The target is ribonuclease H from the Patescibacteria group.

Target sequence: MNEDKKEKIIIYTDGSSSGNPGPGGWAAVILFHPHPASPLLRGRSKEGVFEIGGGEKMTTNNRMELTAVIKALDYFTNFKNFKFIIHTDAEYVLKGITQWARNWQKNGWRTKNRKPVLNQDLWRELIELDLKIKQSGNSIEWKLVLAHTGVVLNERCDKIAVGFSLGGHPDPFRGTLADYQKFLGHKIL

Starting minibinder: EDDESLFFRAEYAFEDIAKIGKSISPRTYARMLSLFSRANSSANKGNPKAAREYLETLESLLEASQ

Computed backbone of the complex, before any changes:
Amino acid sequence: MNEDKKEKIIIYTDGSSSGNPGPGGWAAVILFHPHPASPLLRGRSKEGVFEIGGGEKMTTNNRMELTAVIKALDYFTNFKNFKFIIHTDAEYVLKGITQWARNWQKNGWRTKNRKPVLNQDLWRELIELDLKIKQSGNSIEWKLVLAHTGVVLNERCDKIAVGFSLGGHPDPFRGTLADYQKFLGHKIL
Amino acid sequence: EDDESLFFRAEYAFEDIAKIGKSISPRTYARMLSLFSRANSSANKGNPKAAREYLETLESLLEASQ
Repeated sequence: MNEDKKEKIIIYTDGSSSGNPGPGGWAAVILFHPHPASPLLRGRSKEGVFEIGGGEKMTTNNRMELTAVIKALDYFTNFKNFKFIIHTDAEYVLKGITQWARNWQKNGWRTKNRKPVLNQDLWRELIELDLKIKQSGNSIEWKLVLAHTGVVLNERCDKIAVGFSLGGHPDPFRGTLADYQKFLGHKIL
Repeated sequence: EDDESLFFRAEYAFEDIAKIGKSISPRTYARMLSLFSRANSSANKGNPKAAREYLETLESLLEASQ
């Protein structure tokens, strides 16, 4: 009951590297209702959109996938009573945060093959963010990229991430959902 | 083999490529990186059979290059 009344924050993430290892980029597209204190709440709710991204000179695809989710969630550590829906196209990220992390925390951060978990710097940060967000009365639903809407925003994230990996500086979009749909040439929701 | 073991087996093979990169030909090095990238991509897309095949090939090349 209370979940259906929570406002939603919808996040799409992607990470990329040209060559693996090699130059990398990450991106997220974040869809949300305006903040309660926003003037846009005066009887008209409008969904907001913003994009984030960054580059890294020498990295891997899996590290960029983790970075995208971490950077997106970091914006929301002070938010309360939202439902987060997070989309990734990387099973590594999805399974790590939803399945494997519990065992790592109990077994001293070792894989089933008794080797140290790699990328622990990012995994520890993601797990801490996930816990902090949930402890503030939020919920998080993790989803693998699906169907048409997911494909469009995942492709947009890929385009941004590739741009950063090539040393560019893509200009992130910020604005309304209506303007974003015009910008992309697609209906999203 | 479960998915955790597959992903980290690939990650450790990648570390092995980095260790020997200066001691092998650029062509062999590029092939190893391509096999790693294909294994990792296949695993991320839910195709563990293809990922294992690429990884087995990569591991054989790594062993032959030592």

All structures and binding effects described here are computed, and none has been measured.

Round 1 tries N40D in the binder's second helix, where N40 hydrogen-bonds to the target's N62. The variant's affinity is estimated to be lower than that of the starting sequence, which remains the working design. The modelled complex is too uncertain to read contacts from. Aspartate keeps the shape of asparagine but gains a negative charge and cannot donate a side-chain hydrogen bond, and either difference could be unwelcome here.

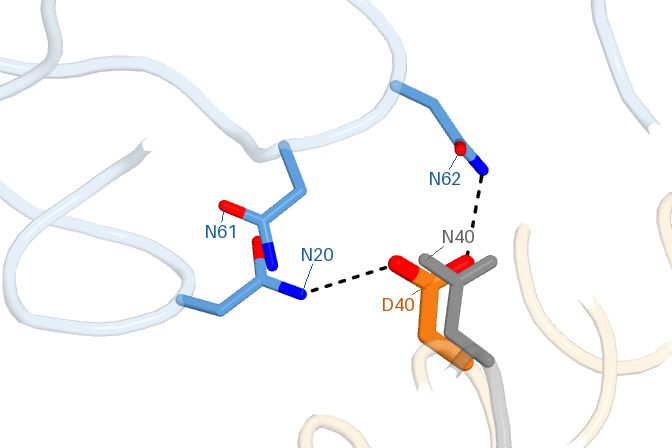
N40D with the target's N20, N61 and N62, showing the old side chain in gray, the new one in orange and target residues in blue. Each close-up shows one of several predicted models, with close polar atoms joined by dashes; only those that persist from model to model count as bonds in the text.

Round 2 tries E4V in the first helix. The binder's E4 lies against the target's W100 and T111 and hydrogen-bonds to W104 and the backbone of K112. The change seems to hurt predicted binding badly and is dropped. The variant cannot be placed reliably on the target. Valine is short and has no polar tip, so the loss of glutamate's hydrogen bonds is a likely cause.

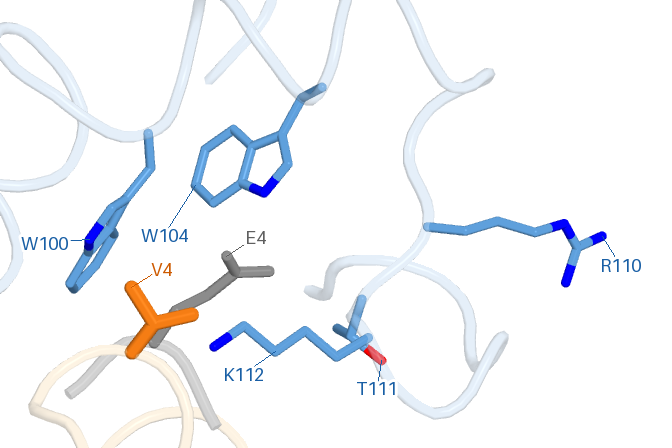
E4V with the target's W100, W104, R110, T111 and K112.

Round 3 tries F36W in the second helix, where the phenylalanine rests against the target's N20. With F36W, the complex is predicted to hold about as well as before, and the working design keeps F36. The tryptophan still meets N20 and also reaches the target's T60. There appears to be room for a larger aromatic ring, though the added contact brings no clear gain.

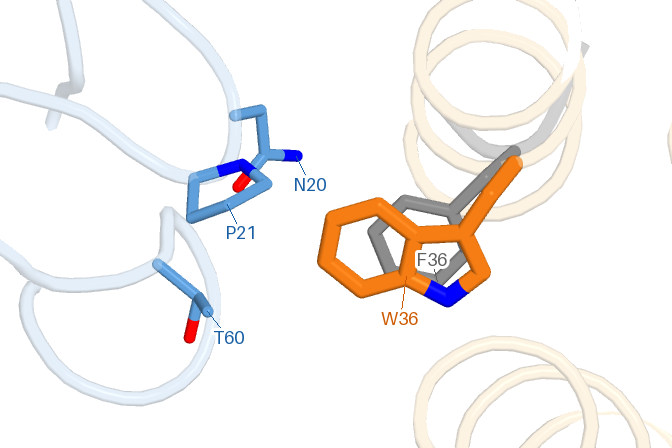
F36W with the target's N20, P21 and T60.

Round 4 tries S5N in the first helix, at a serine that only grazes the target's K112 and N113. Following S5N, the complex shows essentially unchanged binding in the model, and the change is not kept. Asparagine brushes the same residues just as lightly. One small polar side chain probably serves as well as another at this edge of the interface.

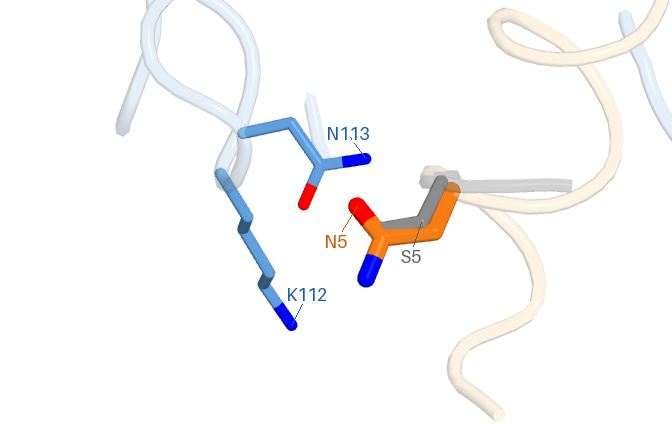
S5N with the target's K112 and N113.

Round 5 tries E15N, replacing a first-helix glutamate that leans on the target's L118. With E15N included, the binder is expected to track the working design closely, so E15 stays. The shorter asparagine makes only glancing contact with L118, which suggests that neither close packing nor a negative charge is needed at this position.

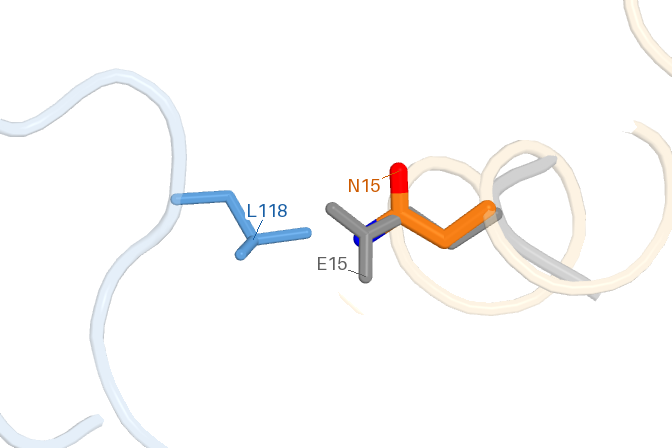
E15N with the target's L118.

Round 6 tries F36L, again at the ring that covers the target's N20. This variant's affinity is estimated to be far lower than that of the working design, and it is set aside. No dependable binding mode emerges. Since tryptophan is tolerated and leucine is not, hydrophobicity alone seems insufficient, and the loop around N20 may need a broad, flat aromatic face.

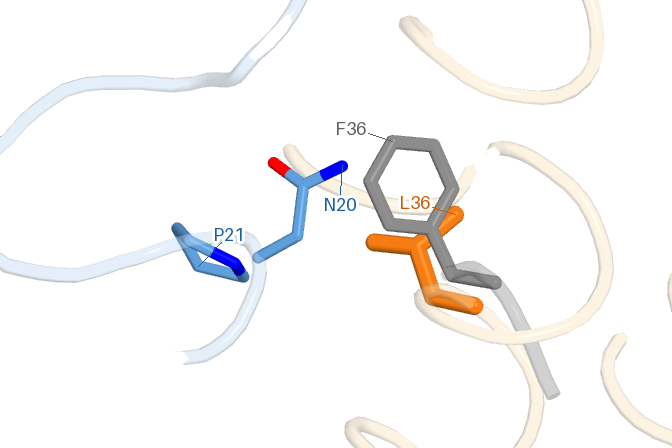
F36L with the target's N20 and P21.

Round 7 tries E11F in the first helix, where the glutamate hydrogen-bonds to the target's N62. The change appears to hurt computed binding and is not carried forward. The model leaves the binder's placement in doubt. Phenylalanine cannot accept that hydrogen bond, and it plausibly puts a bulky nonpolar ring where the target offers a polar partner.

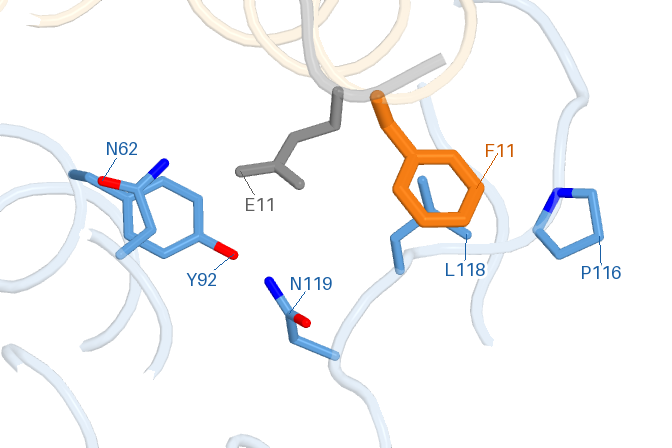
E11F laid onto the earlier design's pose, with the target's N62, Y92, P116, L118 and N119.

Round 8 tries Y12H. This first-helix tyrosine sits against the target's K115 and L118 and hydrogen-bonds to the backbone of P116. Owing to Y12H, the complex is predicted to weaken, and the tyrosine is retained. The variant has no trustworthy modelled position. Histidine is smaller and may be unable to hold the same arrangement against this loop, but that is only a guess.

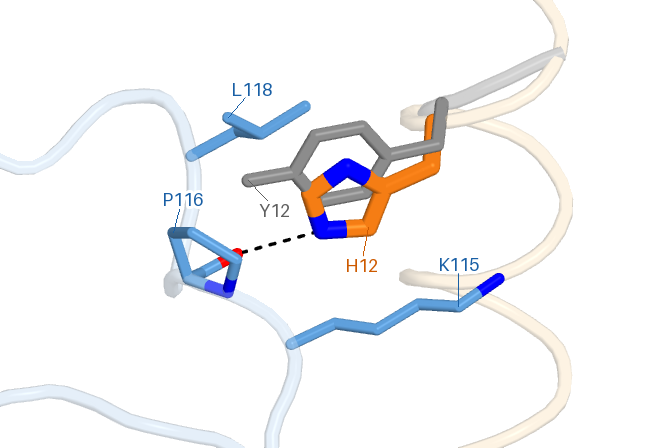
Y12H with the target's K115, P116 and L118.

Round 9 tries E11D, shortening the side chain that hydrogen-bonds to the target's N62. Following this change, the modelled complex shows impaired binding, so E11 stays. How the variant would sit is unclear. Aspartate preserves the charge but is one carbon shorter. Taken with E11F, this suggests that the position needs a polar group with enough reach to meet N62.

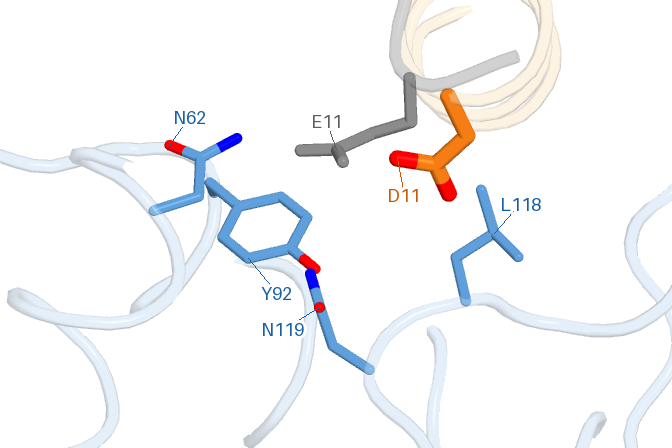
E11D laid onto the earlier design's pose, with the target's N62, Y92, L118 and N119.

Round 10 tries E4I, at the glutamate that contacts the target's W100 and T111 and hydrogen-bonds to W104 and the K112 backbone. As long as it carries E4I, the binder is expected to underperform the working design by a wide margin, and the change is discarded. The complex again cannot be modelled with confidence. Isoleucine offers more nonpolar surface than valine, yet this apparently cannot replace the hydrogen bonds.

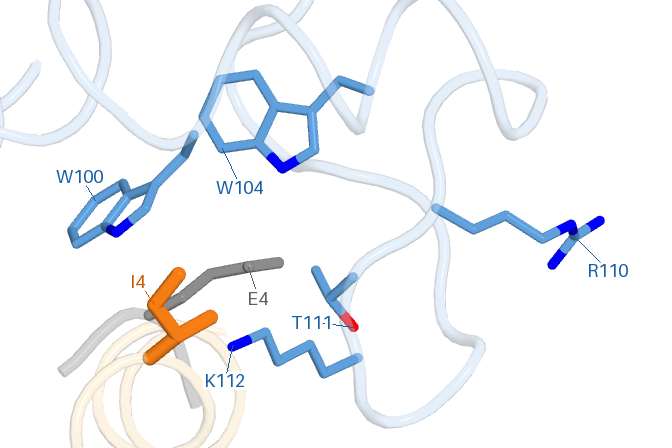
E4I laid onto the earlier design's pose, with the target's W100, W104, R110, T111 and K112.

Round 11 tries P48K in the third helix, where the proline has no consistent contact with the target. The variant's affinity is estimated to be higher than that of the working design, and it takes over that role. The new lysine forms a salt bridge with the target's E91, although it also comes near the like-charged K95. Elsewhere, the binder's F8 gains contact with the target's W100. The salt bridge probably outweighs the repulsion, and it may also offset the binder's D3, which sits close to E91.

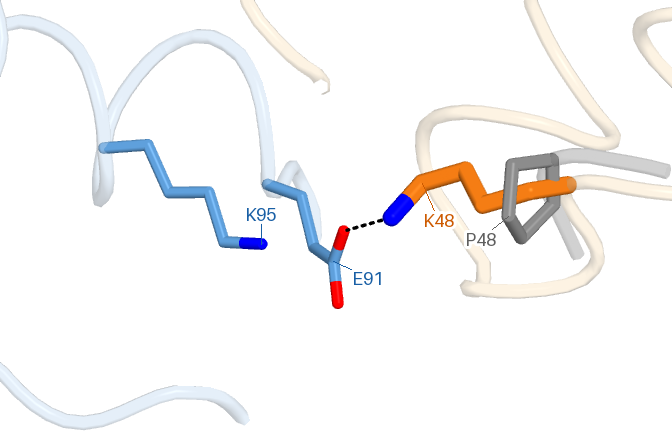
P48K with the target's E91 and K95.

Round 12 tries N40D on the design that now carries K48, where N40 still hydrogen-bonds to the target's N62. The change seems to hurt predicted binding severely and is left out. No reliable arrangement of the complex is found. The added salt bridge evidently does not make up for whatever the aspartate costs.

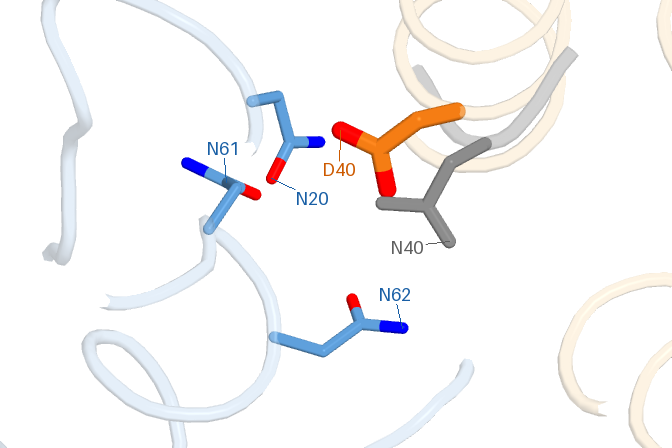
N40D laid onto the earlier design's pose, with the target's N20, N61 and N62.

Round 13 tries E15K, at the glutamate lying against the target's L118. With E15K, the complex is predicted to strengthen, and the change joins P48K in the working design. The lysine only skims L118, so direct contacts do not explain the gain. Because neutral asparagine made no clear difference, the positive charge may be what helps, perhaps by balancing the binder's acidic first helix.

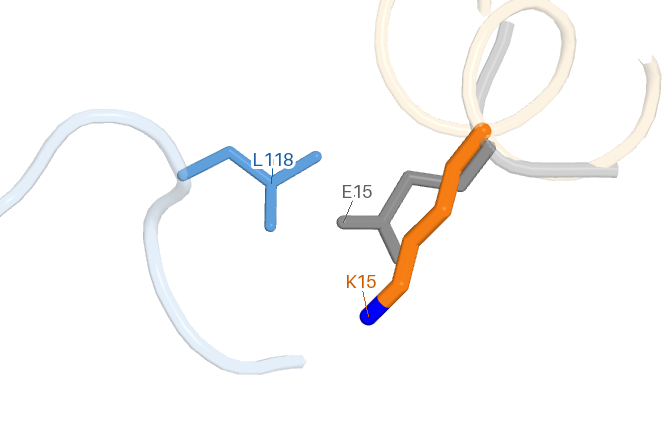
E15K with the target's L118.

Round 14 tries N40D with both K15 and K48 in place, once more replacing the amide that hydrogen-bonds to the target's N62. Following the change, computed binding is heavily impaired, and N40 stays. This time the model shows aspartate keeping a hydrogen bond to N62, while the binder's F14 loses a contact it had acquired with the target's N20. Simple loss of the N62 bond therefore cannot be the whole explanation. The cost of placing a charge in this part of the interface would fit all the N40D results.

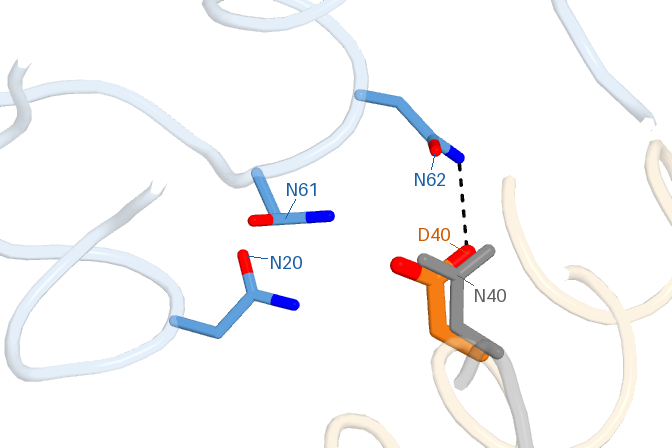
N40D with the target's N20, N61 and N62.

Round 15 tries K22S in the first helix, at a lysine that makes no lasting contact with the target. With K22S included, the binder is expected to fall far behind the working design, which keeps K22. Serine makes no lasting contact either, so the interface offers no explanation. Its lower helix propensity or the lost charge may affect the binder's own fold.

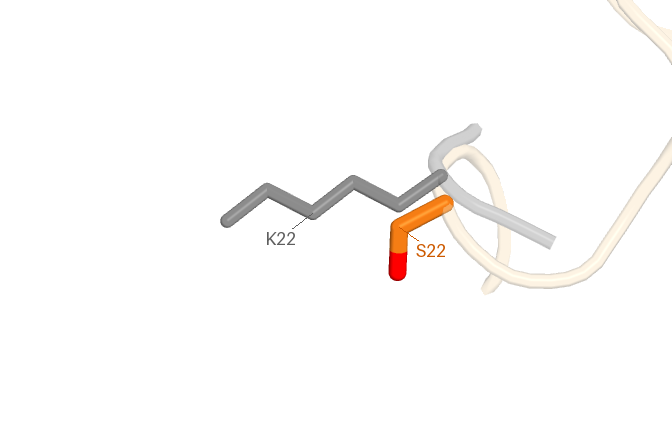
K22S, with no target residue close enough to be drawn.

Round 16 tries E4R. In the working design, E4 touches the target's W100 and hydrogen-bonds to W104 and the K112 backbone. The variant's affinity is estimated to be much lower, and it is not adopted. The binder shifts, leaving the arginine near the target's R42, a like charge. The binder's D2 loses its packing against the target's K112, and its F8 pulls away from the target's Y92 and W100. Like valine and isoleucine, arginine has no side-chain acceptor for these hydrogen bonds, which suggests that they anchor this end of the helix.

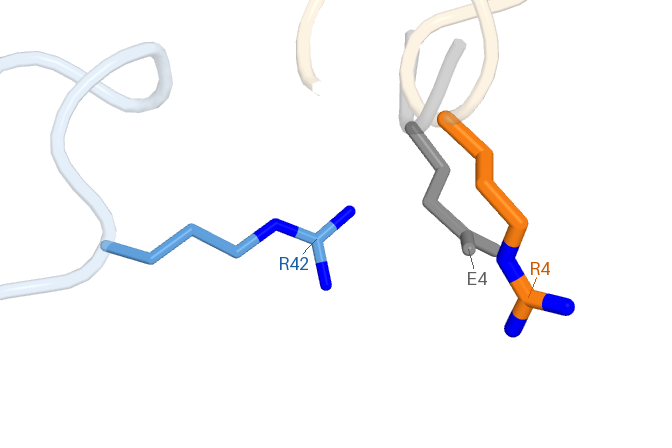
E4R with the target's R42, with the old binder laid onto the new pose.

Round 17 tries Y12N, at the tyrosine that contacts the target's K115 and L118 and hydrogen-bonds to the P116 backbone. The change seems to do little to predicted binding, and the working design keeps Y12. Asparagine has no persistent target contact, and the binder adopts a different pose. The tie is therefore weak evidence that tyrosine is dispensable in the original pose, particularly given the setback with histidine.

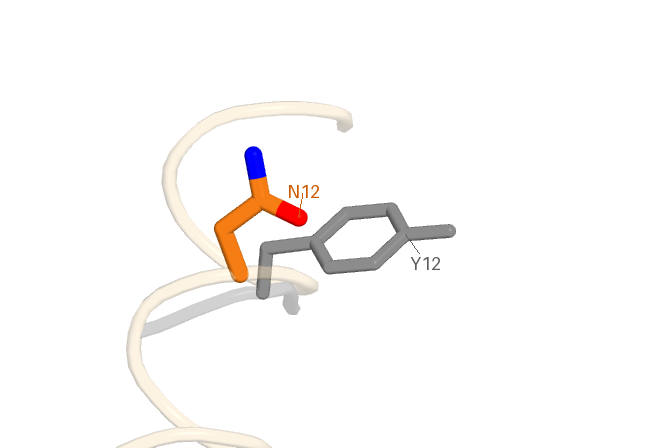
Y12N, with the old binder laid onto the new pose and no target residue close enough to be drawn.

Round 18 tries Y29E in the second helix, where the tyrosine does not consistently touch the target. Owing to Y29E, the modelled complex strengthens, and the variant becomes the working design. Glutamate also stays clear of the target, so contacts do not account for the result. It may suit the binder's own surface better, possibly by pairing with nearby basic residues.

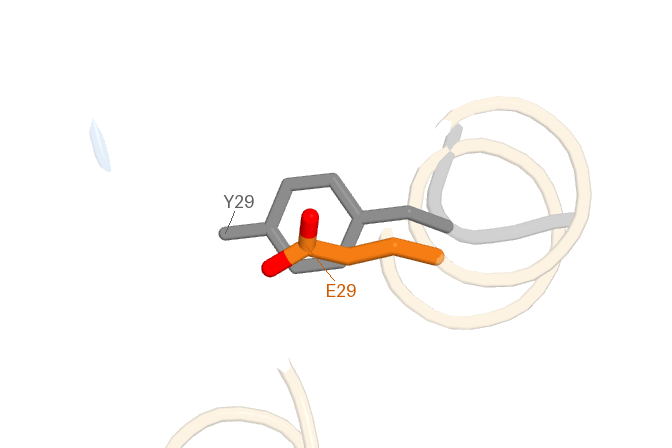
Y29E, with no target residue close enough to be drawn.

The best design overall is E15K+Y29E+P48K. It is predicted to bind far better than the starting minibinder, and its interface is modelled with confidence.

Final sequence: EDDESLFFRAEYAFKDIAKIGKSISPRTEARMLSLFSRANSSANKGNKKAAREYLETLESLLEASQ

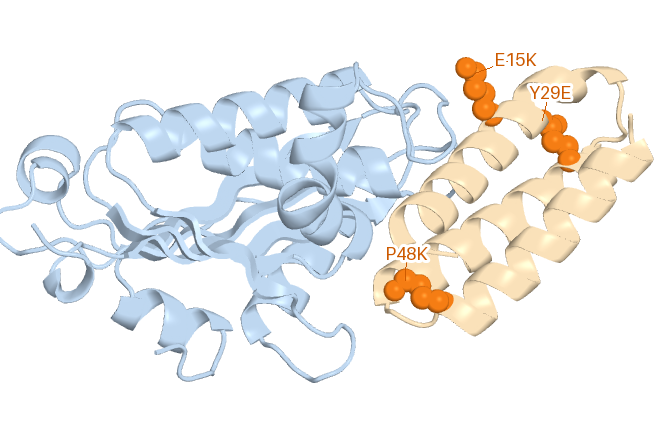
The whole final complex, with the target in pale blue, the binder in pale orange and the side chains that differ from the start as orange spheres.

The predictions favor a binder that keeps glutamate at position 4, hydrogen-bonded to the target's W104 and K112 backbone, and avoids branched hydrophobic or positive side chains there. Beside it, the binder's F7 and F8 cover the target's aromatic patch around Y92 and W100, while its D2 and D3 form salt bridges with the target's K112 and K95. These residues were never varied, so their importance is inferred from contacts alone. Tyrosine at binder position 12 is the best-supported choice against the target's K115 to L118 loop.

Around the target's N62, the models favor precisely placed polar groups: the binder's E11, N40 and the untested N44, which also bonds to the target's backbone at E91 and Y92. A shorter or aromatic side chain at 11 and aspartate at 40 are disfavored. At the target's N20 and P21 loop, the binder's F14, L33 and F36 supply the packing and S37 adds a hydrogen bond. Position 36 accepts phenylalanine or tryptophan but fares poorly with leucine.

At the rim, lysine at binder position 48 is favored as a partner for the target's E91. The predictions also prefer lysine at 15, glutamate at 29 and lysine over serine at 22, although none of these preferences is explained by contact with the target.